# Tuning an antibody against a leucine-rich repeat protein

The target is leucine-rich repeat-containing protein 18-like from Sinocyclocheilus, possibly just one domain of it: MQHNGEGEEEITLKMAKNALKVTVDGKRRLDLSNMAIATFPKCILKLCDIEELDLSHNLLKKIPDAIDKFVNLRLLDLHSNHLEQVPAAIGRLHNLYSLNLIRLMIQNYENKA

The starting binder is an antibody Fv, the variable domains of a heavy chain (HC) and a light chain (LC): VH: QVQLVQSGAEVKKPGSSVKVSCKASGGSISNSAISWVRQAPGQGLEWMGWIFSLLGLTNYAQKFQGRVIITADESSNTAYMELNSLKSEDTAVYYCAKGLSSPGGIIRFGQIGIFDIWGQGTMVTVSS VL: DIVLTQTPLSLPVSLGDQASISCRSSQSLYHSYGGNLLHWYLQKPGQSPKLLIYKASNRFSGVPDRFSGSGSGTDFTLKISRVEAEDLGVYFCSQNLNINSYTFGAGTKLELK

Structure prediction before any mutation:
Amino acid sequence: MQHNGEGEEEITLKMAKNALKVTVDGKRRLDLSNMAIATFPKCILKLCDIEELDLSHNLLKKIPDAIDKFVNLRLLDLHSNHLEQVPAAIGRLHNLYSLNLIRLMIQNYENKA
Amino acid sequence: QVQLVQSGAEVKKPGSSVKVSCKASGGSISNSAISWVRQAPGQGLEWMGWIFSLLGLTNYAQKFQGRVIITADESSNTAYMELNSLKSEDTAVYYCAKGLSSPGGIIRFGQIGIFDIWGQGTMVTVSS
Amino acid sequence: DIVLTQTPLSLPVSLGDQASISCRSSQSLYHSYGGNLLHWYLQKPGQSPKLLIYKASNRFSGVPDRFSGSGSGTDFTLKISRVEAEDLGVYFCSQNLNINSYTFGAGTKLELK
């Protein structure tokens, strides 16, 4: 894990484990929203049994193919980031039900929906 | 109202390919998934795959993996299904169908397999 | 693949009859986020299928209230309280539990005696 300048947030495994919670309906959720994350924290791949992952309100520009290691993922929240595309690996998340992928610009394109 | 209008009927020889178009009006195809479903004469419905062009994602039914290519062109608001290495068993009506959209800009991935709008169908006949 | 078994395959009726169509799934269609992911379509002769009921019991917009769906898990039922001539055709159940594998039942033909 490397720091390449100021303004980027590096998430350690300990920080990620502290952000784990169980929802009121019993789901294992990792909430890393609004943490100024610029690069997908690869350390969270060690938490691949989570059912919900919230990375919303960050500075992410891409999601790695390794996202497919979250085989139990049912909810993935990526809204309010800087994503221009998602990896094909998202299609391999066979249990995924809810994907919040709307960027700020995409909300303007989604008004008709 | 979204509407889906498909290209006309085709007669093909075994071993050839077919590419069926599905043009949307009244809404963008990029905001939901477009699936392709076929129906052989007197038979039931068979899902072939979907494309969600906003996400750049495709999925194919295992039976068609390697023979089907589903694409979309956002500038013409048109989805395409290409089926290669045609056999007589591929004789069917081919439908495009739109999955349910979610209001408010949240993509509910679990709703894209609920087909609220269907094209009129395209008959593809494969005969020697 | 999830197999959907419809019964009966042919249902002769008189206009005004109540009709009941069964769809049984080879595995539970319950999704913890989506509920029961079983849907019903009607295909009239020479037409494309049309959505009637989604998620077991929700009537799609414009569908008359004589149509109702019920069931959960593996066993689902579509009921028509008073069959009208416009209701004749083939009824299909479908499931979308996983994003890469959608399946349909073989269909039930509702036809006049």
């Amino acid at each position: 894990m490397q720091h390449n300048g100021e303004g980027e947030e590096e998430i350690t495994l300990k920080m990620a484990k502290n952000a784990l919670k169980v929802t009121v309906d019993g789901k294992r959720r990792l909430d890393l929203s609004n943490m100024a994350i610029a690069t997908f924290p690869k350390c969270i791949l060690k938490l691949c049994d989570i059912e919900e992952l919230d990375l919303s309100h960050n500075l992410l520009k891409k999601i790695p193919d390794a996202i497919d290691k979250f085989v139990n993922l049912r909810l993935l929240d990526l809204h309010s980031n800087h994503l221009e595309q998602v990896p094909a690996a998202i299609g391999r998340l066979h249990n995924l039900y809810s994907l919040n992928l709307i960027r700020l610009m995409i909300q303007n394109y989604e008004n008709k929906a | 109202q979204v509407q889906l209008v498909q290209s006309g009927a085709e007669v093909k020889k075994p071993g050839s390919s077919v590419k069926v178009s599905c043009k949307a009006s009244g809404g963008s195809i990029s905001n939901s998934a477009i699936s392709w479903v076929r129906q052989a004469p007197g038979q039931g419905l068979e899902w072939m795959g979907w494309i969600f062009s906003l996400l750049g994602l495709t999925n194919y039914a295992q039976k068609f993996q390697g023979r089907v290519i589903i694409t979309a062109d956002e500038s013409s608001n048109t989805a395409y299904m290409e089926l290669n290495s045609l056999k007589s068993e591929d004789t069917a009506v081919y439908y495009c169908a739109k999955g349910l959209s979610s209001p408010g800009g949240i993509i509910r991935f679990g709703q894209i397999g609920i087909f609220d709008i269907w094209g009129q169908g395209t008959m593809v006949t494969v005969s020697s | 693949d999830i197999v959907l078994t419809q019964t009966p395959l042919s249902l002769p009726v008189s206009l005004g009859d109540q009709a009941s169509i069964s769809c049984r799934s080879s595995q539970s269609l319950y999704h913890s986020y989506g509920g029961n992911l079983l849907h019903w379509y009607l295909q009239k002769p020479g037409q494309s299928p049309k959505l009637l009921i989604y998620k077991a019991s929700n009537r799609f917009s414009g569908v008359p209230d004589r149509f109702s769906g019920s069931g959960s898990g593996t066993d689902f039922t579509l009921k028509i309280s008073r069959v009208e001539a416009e209701d004749l055709g083939v009824y299909f159940c479908s499931q979308n539990l996983n994003i890469n594998s959608y399946t349909f039942g073989a269909g039930t033909k509702l036809e006049l005696k």

The site combines strands, loops and a short helix. HC loop CDR-H3 pairs its backbone with the target's at Tyr97 and Leu99, while CDR-H2 meets the helix at target Ala88, Ile90 and Gly91. On the LC side, CDR-L1 covers a patch around target Tyr97, and CDR-L3 sits against target His94. Numbering is sequential along each chain.

All structures and outcomes here are computed, and none of these antibodies has been made or assayed. Each variant makes one replacement in the best design so far and is compared with it.

## 1. What does tryptophan in place of LC His31 do?

This CDR-L1 histidine hydrogen-bonds to the backbone of target Asn95 and rests against target Tyr97.

Result: The variant is less likely to bind, by the model. It has no reliable placement on the target, perhaps because the double ring is too bulky here.

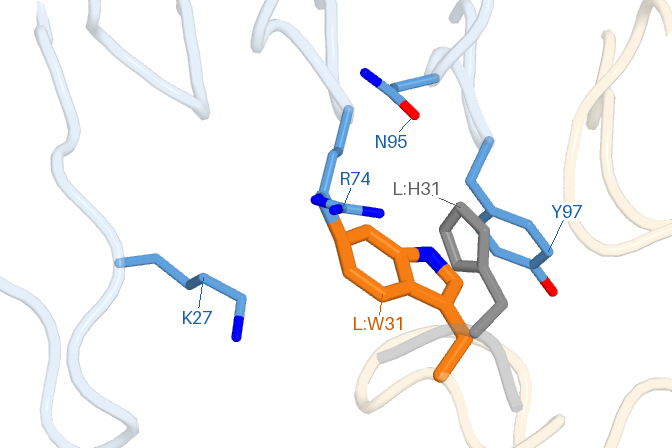
Tryptophan (orange) in place of LC His31 (gray), with target Lys27, Arg74, Asn95 and Tyr97 in blue. Dashes in these pictures mark polar contacts in a single prediction; the description keeps to bonds found in a majority of the models.

## 2. How does serine in place of LC Gly34 fare?

Also in CDR-L1, this glycine only grazes target Tyr97.

Result: Serine is predicted to weaken binding, and the complex becomes uncertain. Glycine allows backbone angles that other residues resist, which this loop may need.

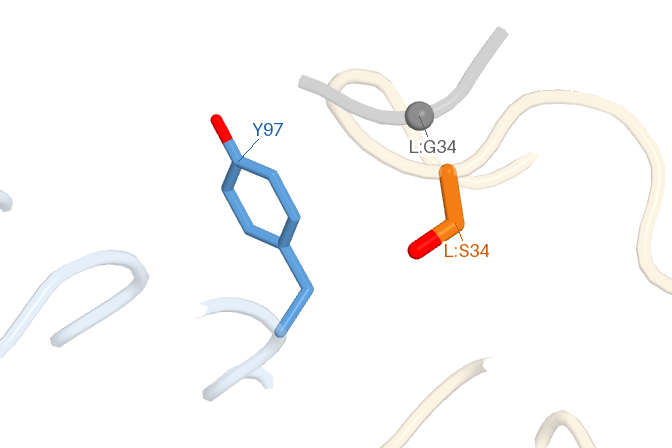
Serine in place of LC Gly34, with target Tyr97.

## 3. What about tryptophan in place of LC Tyr33?

This CDR-L1 tyrosine lies against target Lys27, Glu52, Arg74, Leu75 and Tyr97, and hydrogen-bonds to that glutamate.

Result: The variant underperforms in silico, with no trustworthy binding geometry. Although aromatic, tryptophan is wider and lacks the hydroxyl, so it probably matches the patch poorly.

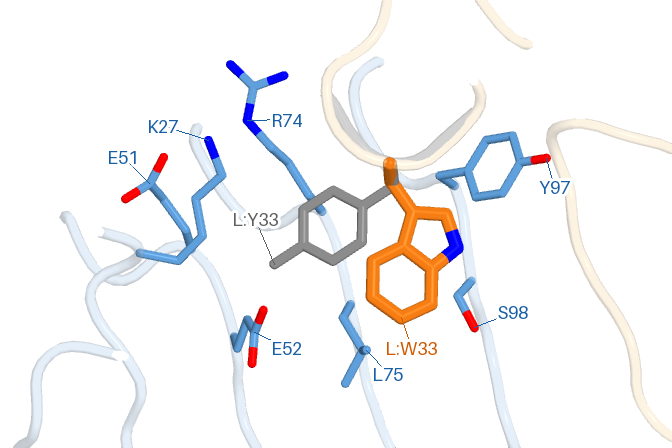
Tryptophan in place of LC Tyr33, laid onto the earlier design's pose, with target residues including Lys27, Glu52, Arg74 and Tyr97.

## 4. What does glutamine in place of HC Gly105 change?

This CDR-H3 glycine brushes target Asn100 and Ile102.

Result: Predicted binding is about the same, so glycine stays. Glutamine leans on target Ile102, but a flexible polar side chain may gain little from a hydrophobic neighbor.

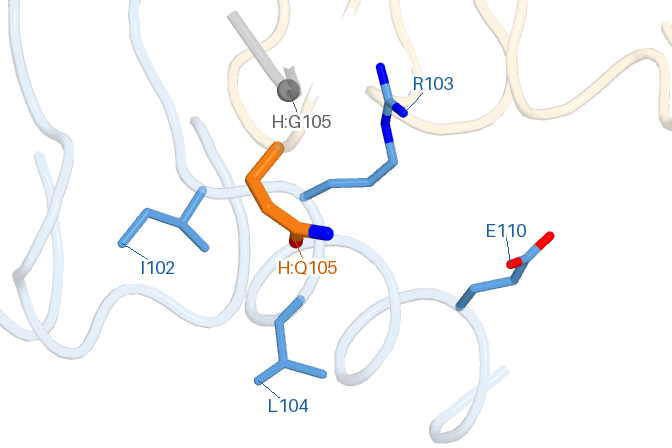
Glutamine in place of HC Gly105, with target Ile102, Arg103, Leu104 and Glu110.

## 5. How does phenylalanine in place of HC Ile107 fare?

Here CDR-H3 hydrogen-bonds to target Leu99, backbone to backbone.

Result: The two designs perform alike in silico, and isoleucine remains. Phenylalanine keeps the bond and adds contact with target Leu101, suggesting that the backbone pairing matters more than the extra surface.

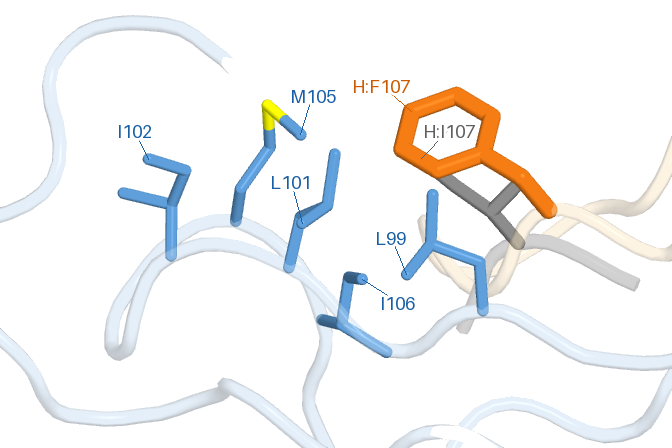
Phenylalanine in place of HC Ile107, with target residues including Leu99, Leu101 and Ile102.

## 6. What about glycine in place of HC Ile107?

This removes the side chain from the same residue, whose backbone pairs with target Leu99.

Result: Glycine is predicted to impair binding, and no dependable complex emerges. Isoleucine and phenylalanine both suit an extended strand, whereas glycine may leave the loop too floppy to pair.

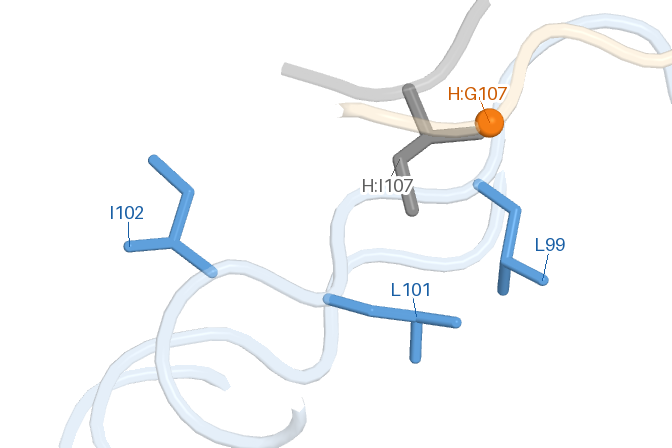
Glycine in place of HC Ile107, with target Leu99, Leu101 and Ile102.

## 7. What does phenylalanine in place of HC Ile112 do?

This CDR-H3 isoleucine makes no consistent contact with the target.

Result: The variant outperforms in silico and becomes the best design so far. Phenylalanine makes no lasting contact either. Elsewhere, HC Leu55 now meets target Val86, while HC Ile106 leaves target Asn100. Direct contacts do not explain the gain, though the ring may reposition nearby loops.

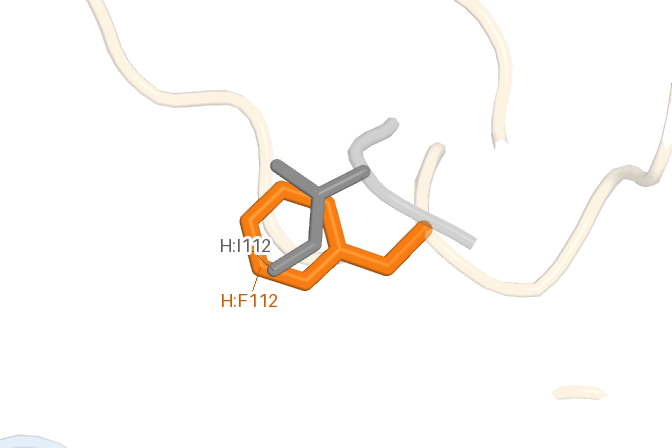
Phenylalanine in place of HC Ile112, with no target residue near enough to draw.

## 8. What does serine in place of LC Asn100 change?

This CDR-L3 asparagine sits against target His94 and hydrogen-bonds to it.

Result: By the model, the variant is about as likely to bind, and asparagine is retained. The shorter serine hardly reaches target His94, so the original hydrogen bond appears dispensable.

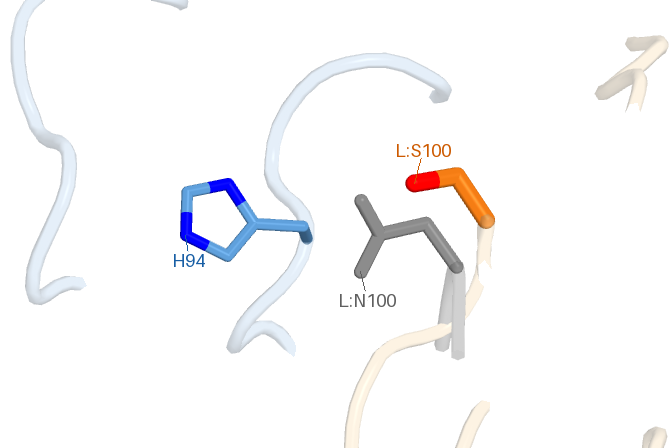
Serine in place of LC Asn100, with target His94.

## 9. How does asparagine in place of LC His31 fare?

In the best design so far, this CDR-L1 histidine touches target Arg74 and Tyr97.

Result: Asparagine is predicted to strengthen binding greatly and is carried forward. It keeps only the contact with target Tyr97, but new hydrogen bonds join LC Ser32 to target Lys27 and LC Asn98 to target Asn95. HC Ile106 regains target Asn100, while HC Gly110 loses a backbone bond to target Tyr97. Given the setback with tryptophan, a smaller residue plausibly lets the surrounding loops settle closer.

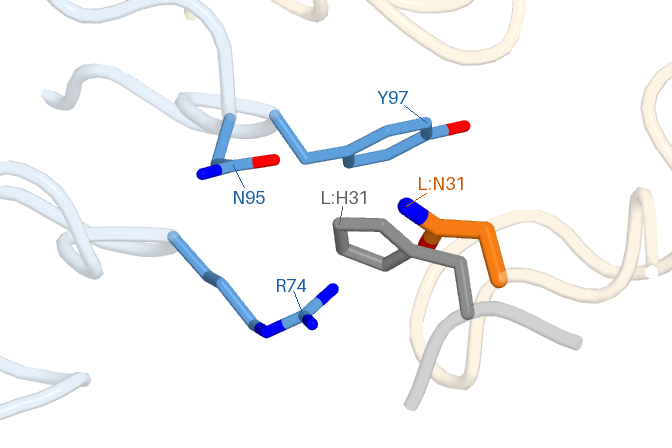
Asparagine in place of LC His31, with target Arg74, Asn95 and Tyr97.

## 10. What about glutamate in place of HC Thr58?

This CDR-H2 threonine lies between two residues that meet the target's helix, but has no stable contact itself.

Result: Predicted binding is essentially unchanged, and threonine stays. Glutamate also finds no partner on the target, which probably makes its charge unimportant.

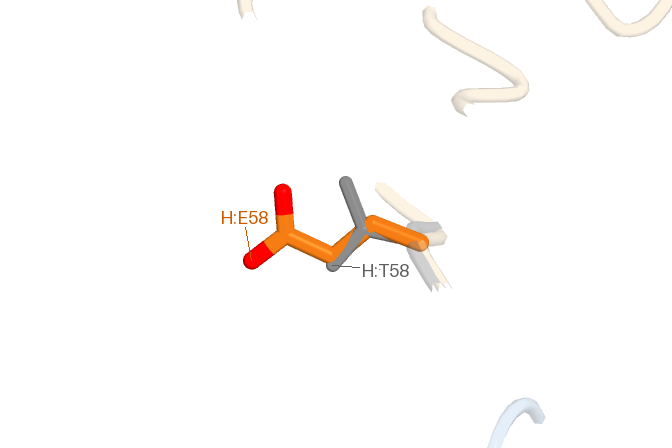
Glutamate in place of HC Thr58, with no target residue close enough to show.

## 11. What does asparagine in place of LC Tyr33 do?

The tyrosine still spans target Lys27, Glu52, Arg74, Leu75 and Tyr97, with its hydrogen bond to the glutamate.

Result: This variant is far less likely to bind, by the model. Asparagine reaches only target Tyr97, and the bond from LC Asn98 to target Asn95 also disappears. With both larger and smaller replacements falling behind, the patch seems to favor tyrosine's particular shape and hydroxyl.

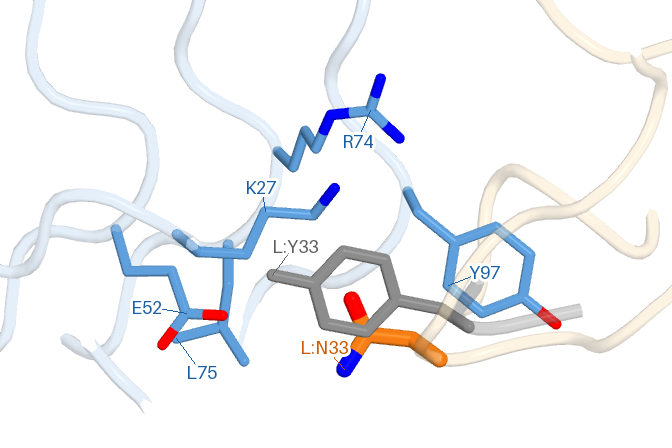
Asparagine in place of LC Tyr33, with target Lys27, Glu52, Arg74, Leu75 and Tyr97.

## 12. How does tryptophan in place of HC Gly105 fare?

This glycine now forms a hydrogen bond with target Leu101, backbone to backbone.

Result: The variant roughly ties in silico and is not adopted. Tryptophan preserves the bond and touches target Ile102, Tyr109 and Ala113, but HC Ile106 loses target Asn100. The gains and the loss may cancel.

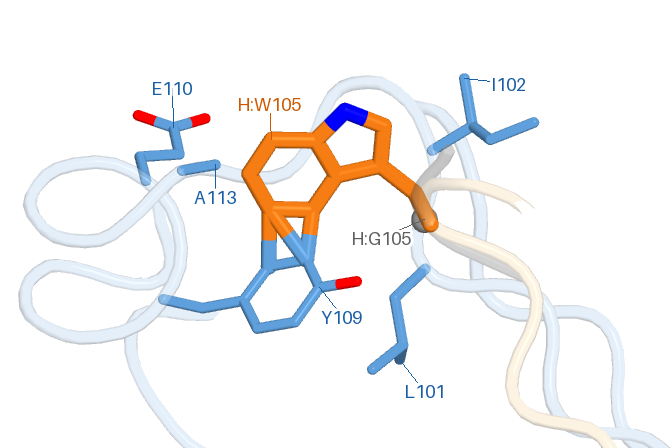
Tryptophan in place of HC Gly105, with target Leu101, Ile102, Tyr109, Glu110 and Ala113.

## 13. What does arginine in place of LC Asn98 change?

This CDR-L3 asparagine hydrogen-bonds to target Asn95 and to the backbone of target His94.

Result: Arginine is predicted to improve binding, so it joins the best design so far. It keeps only the bond to target Asn95. LC Tyr33 also loses its close packing with target Glu52, though their hydrogen bond survives. These contacts do not account for the improvement.

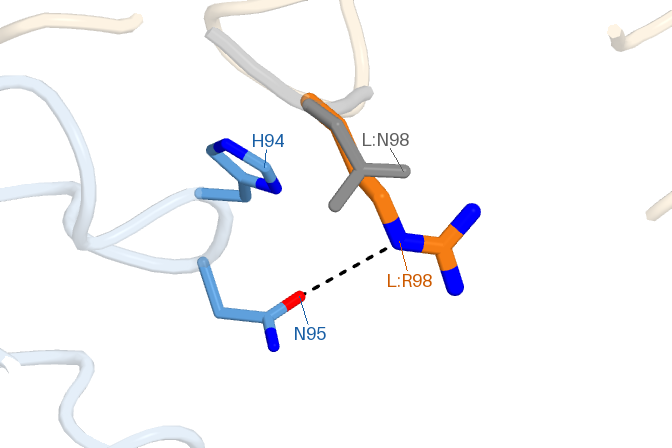
Arginine in place of LC Asn98, with target His94 and Asn95.

## 14. What about phenylalanine in place of HC Gly105?

The glycine's backbone is still paired with that of target Leu101.

Result: Phenylalanine is predicted to weaken binding, and glycine remains. The backbone bond holds and the ring meets target Leu101, Ile102 and Tyr109, while HC Ile106 loses target Asn100. Tryptophan shows that same loss in an earlier design without a net penalty, so the cause is unclear.

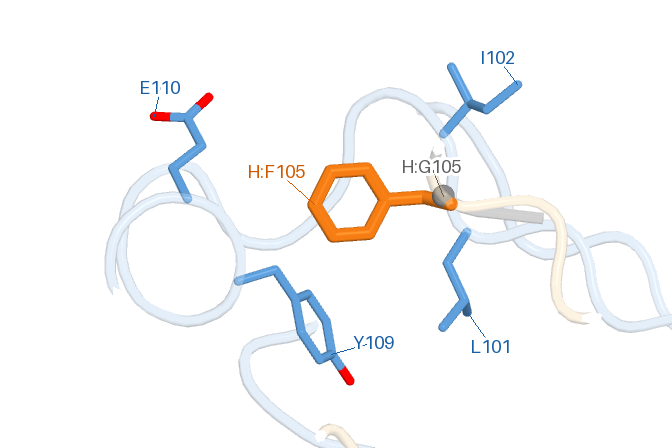
Phenylalanine in place of HC Gly105, with target Leu101, Ile102, Tyr109 and Glu110.

## The resulting design

The best design overall has phenylalanine in place of HC Ile112, asparagine in place of LC His31 and arginine in place of LC Asn98. It far outperforms the starting antibody in silico, and its interface is predicted with confidence.

Its sequence is: VH: QVQLVQSGAEVKKPGSSVKVSCKASGGSISNSAISWVRQAPGQGLEWMGWIFSLLGLTNYAQKFQGRVIITADESSNTAYMELNSLKSEDTAVYYCAKGLSSPGGIIRFGQFGIFDIWGQGTMVTVSS VL: DIVLTQTPLSLPVSLGDQASISCRSSQSLYNSYGGNLLHWYLQKPGQSPKLLIYKASNRFSGVPDRFSGSGSGTDFTLKISRVEAEDLGVYFCSQNLRINSYTFGAGTKLELK

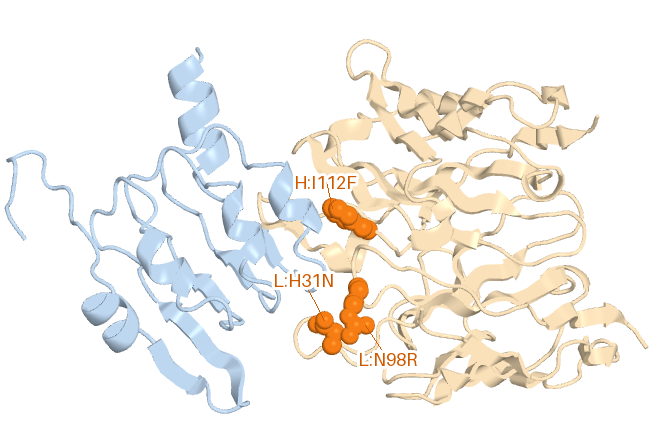
The whole final complex, with the target pale blue, the binder pale orange and the side chains that differ from the start as orange spheres.

## What this target wants from a binder

In CDR-L1, the predictions favor tyrosine at LC 33, lying across the patch around target Tyr97 and bonding to target Glu52. Around it they prefer a compact asparagine at LC 31 and glycine at LC 34. In CDR-L3 they favor arginine at LC 98, facing target Asn95, while LC 100 accepts asparagine or serine.

CDR-H3 holds the target largely through backbone pairing: HC Gly105, Ile107 and Phe109 bond to target Leu101, Leu99 and Tyr97, respectively. The model prefers a substantial hydrophobic side chain at HC 107 and phenylalanine at HC 112, although the latter has no steady target contact. HC Leu55, Leu57 and Phe109 supply hydrophobic contacts, but no variant probes them.

The replacements to avoid, on these predictions, are tryptophan at LC 31, tryptophan or asparagine at LC 33, serine at LC 34, glycine at HC 107 and phenylalanine at HC 105. Extra contact alone is a poor guide: every larger residue tried at HC 105 touches more of the target, yet none is predicted to improve binding.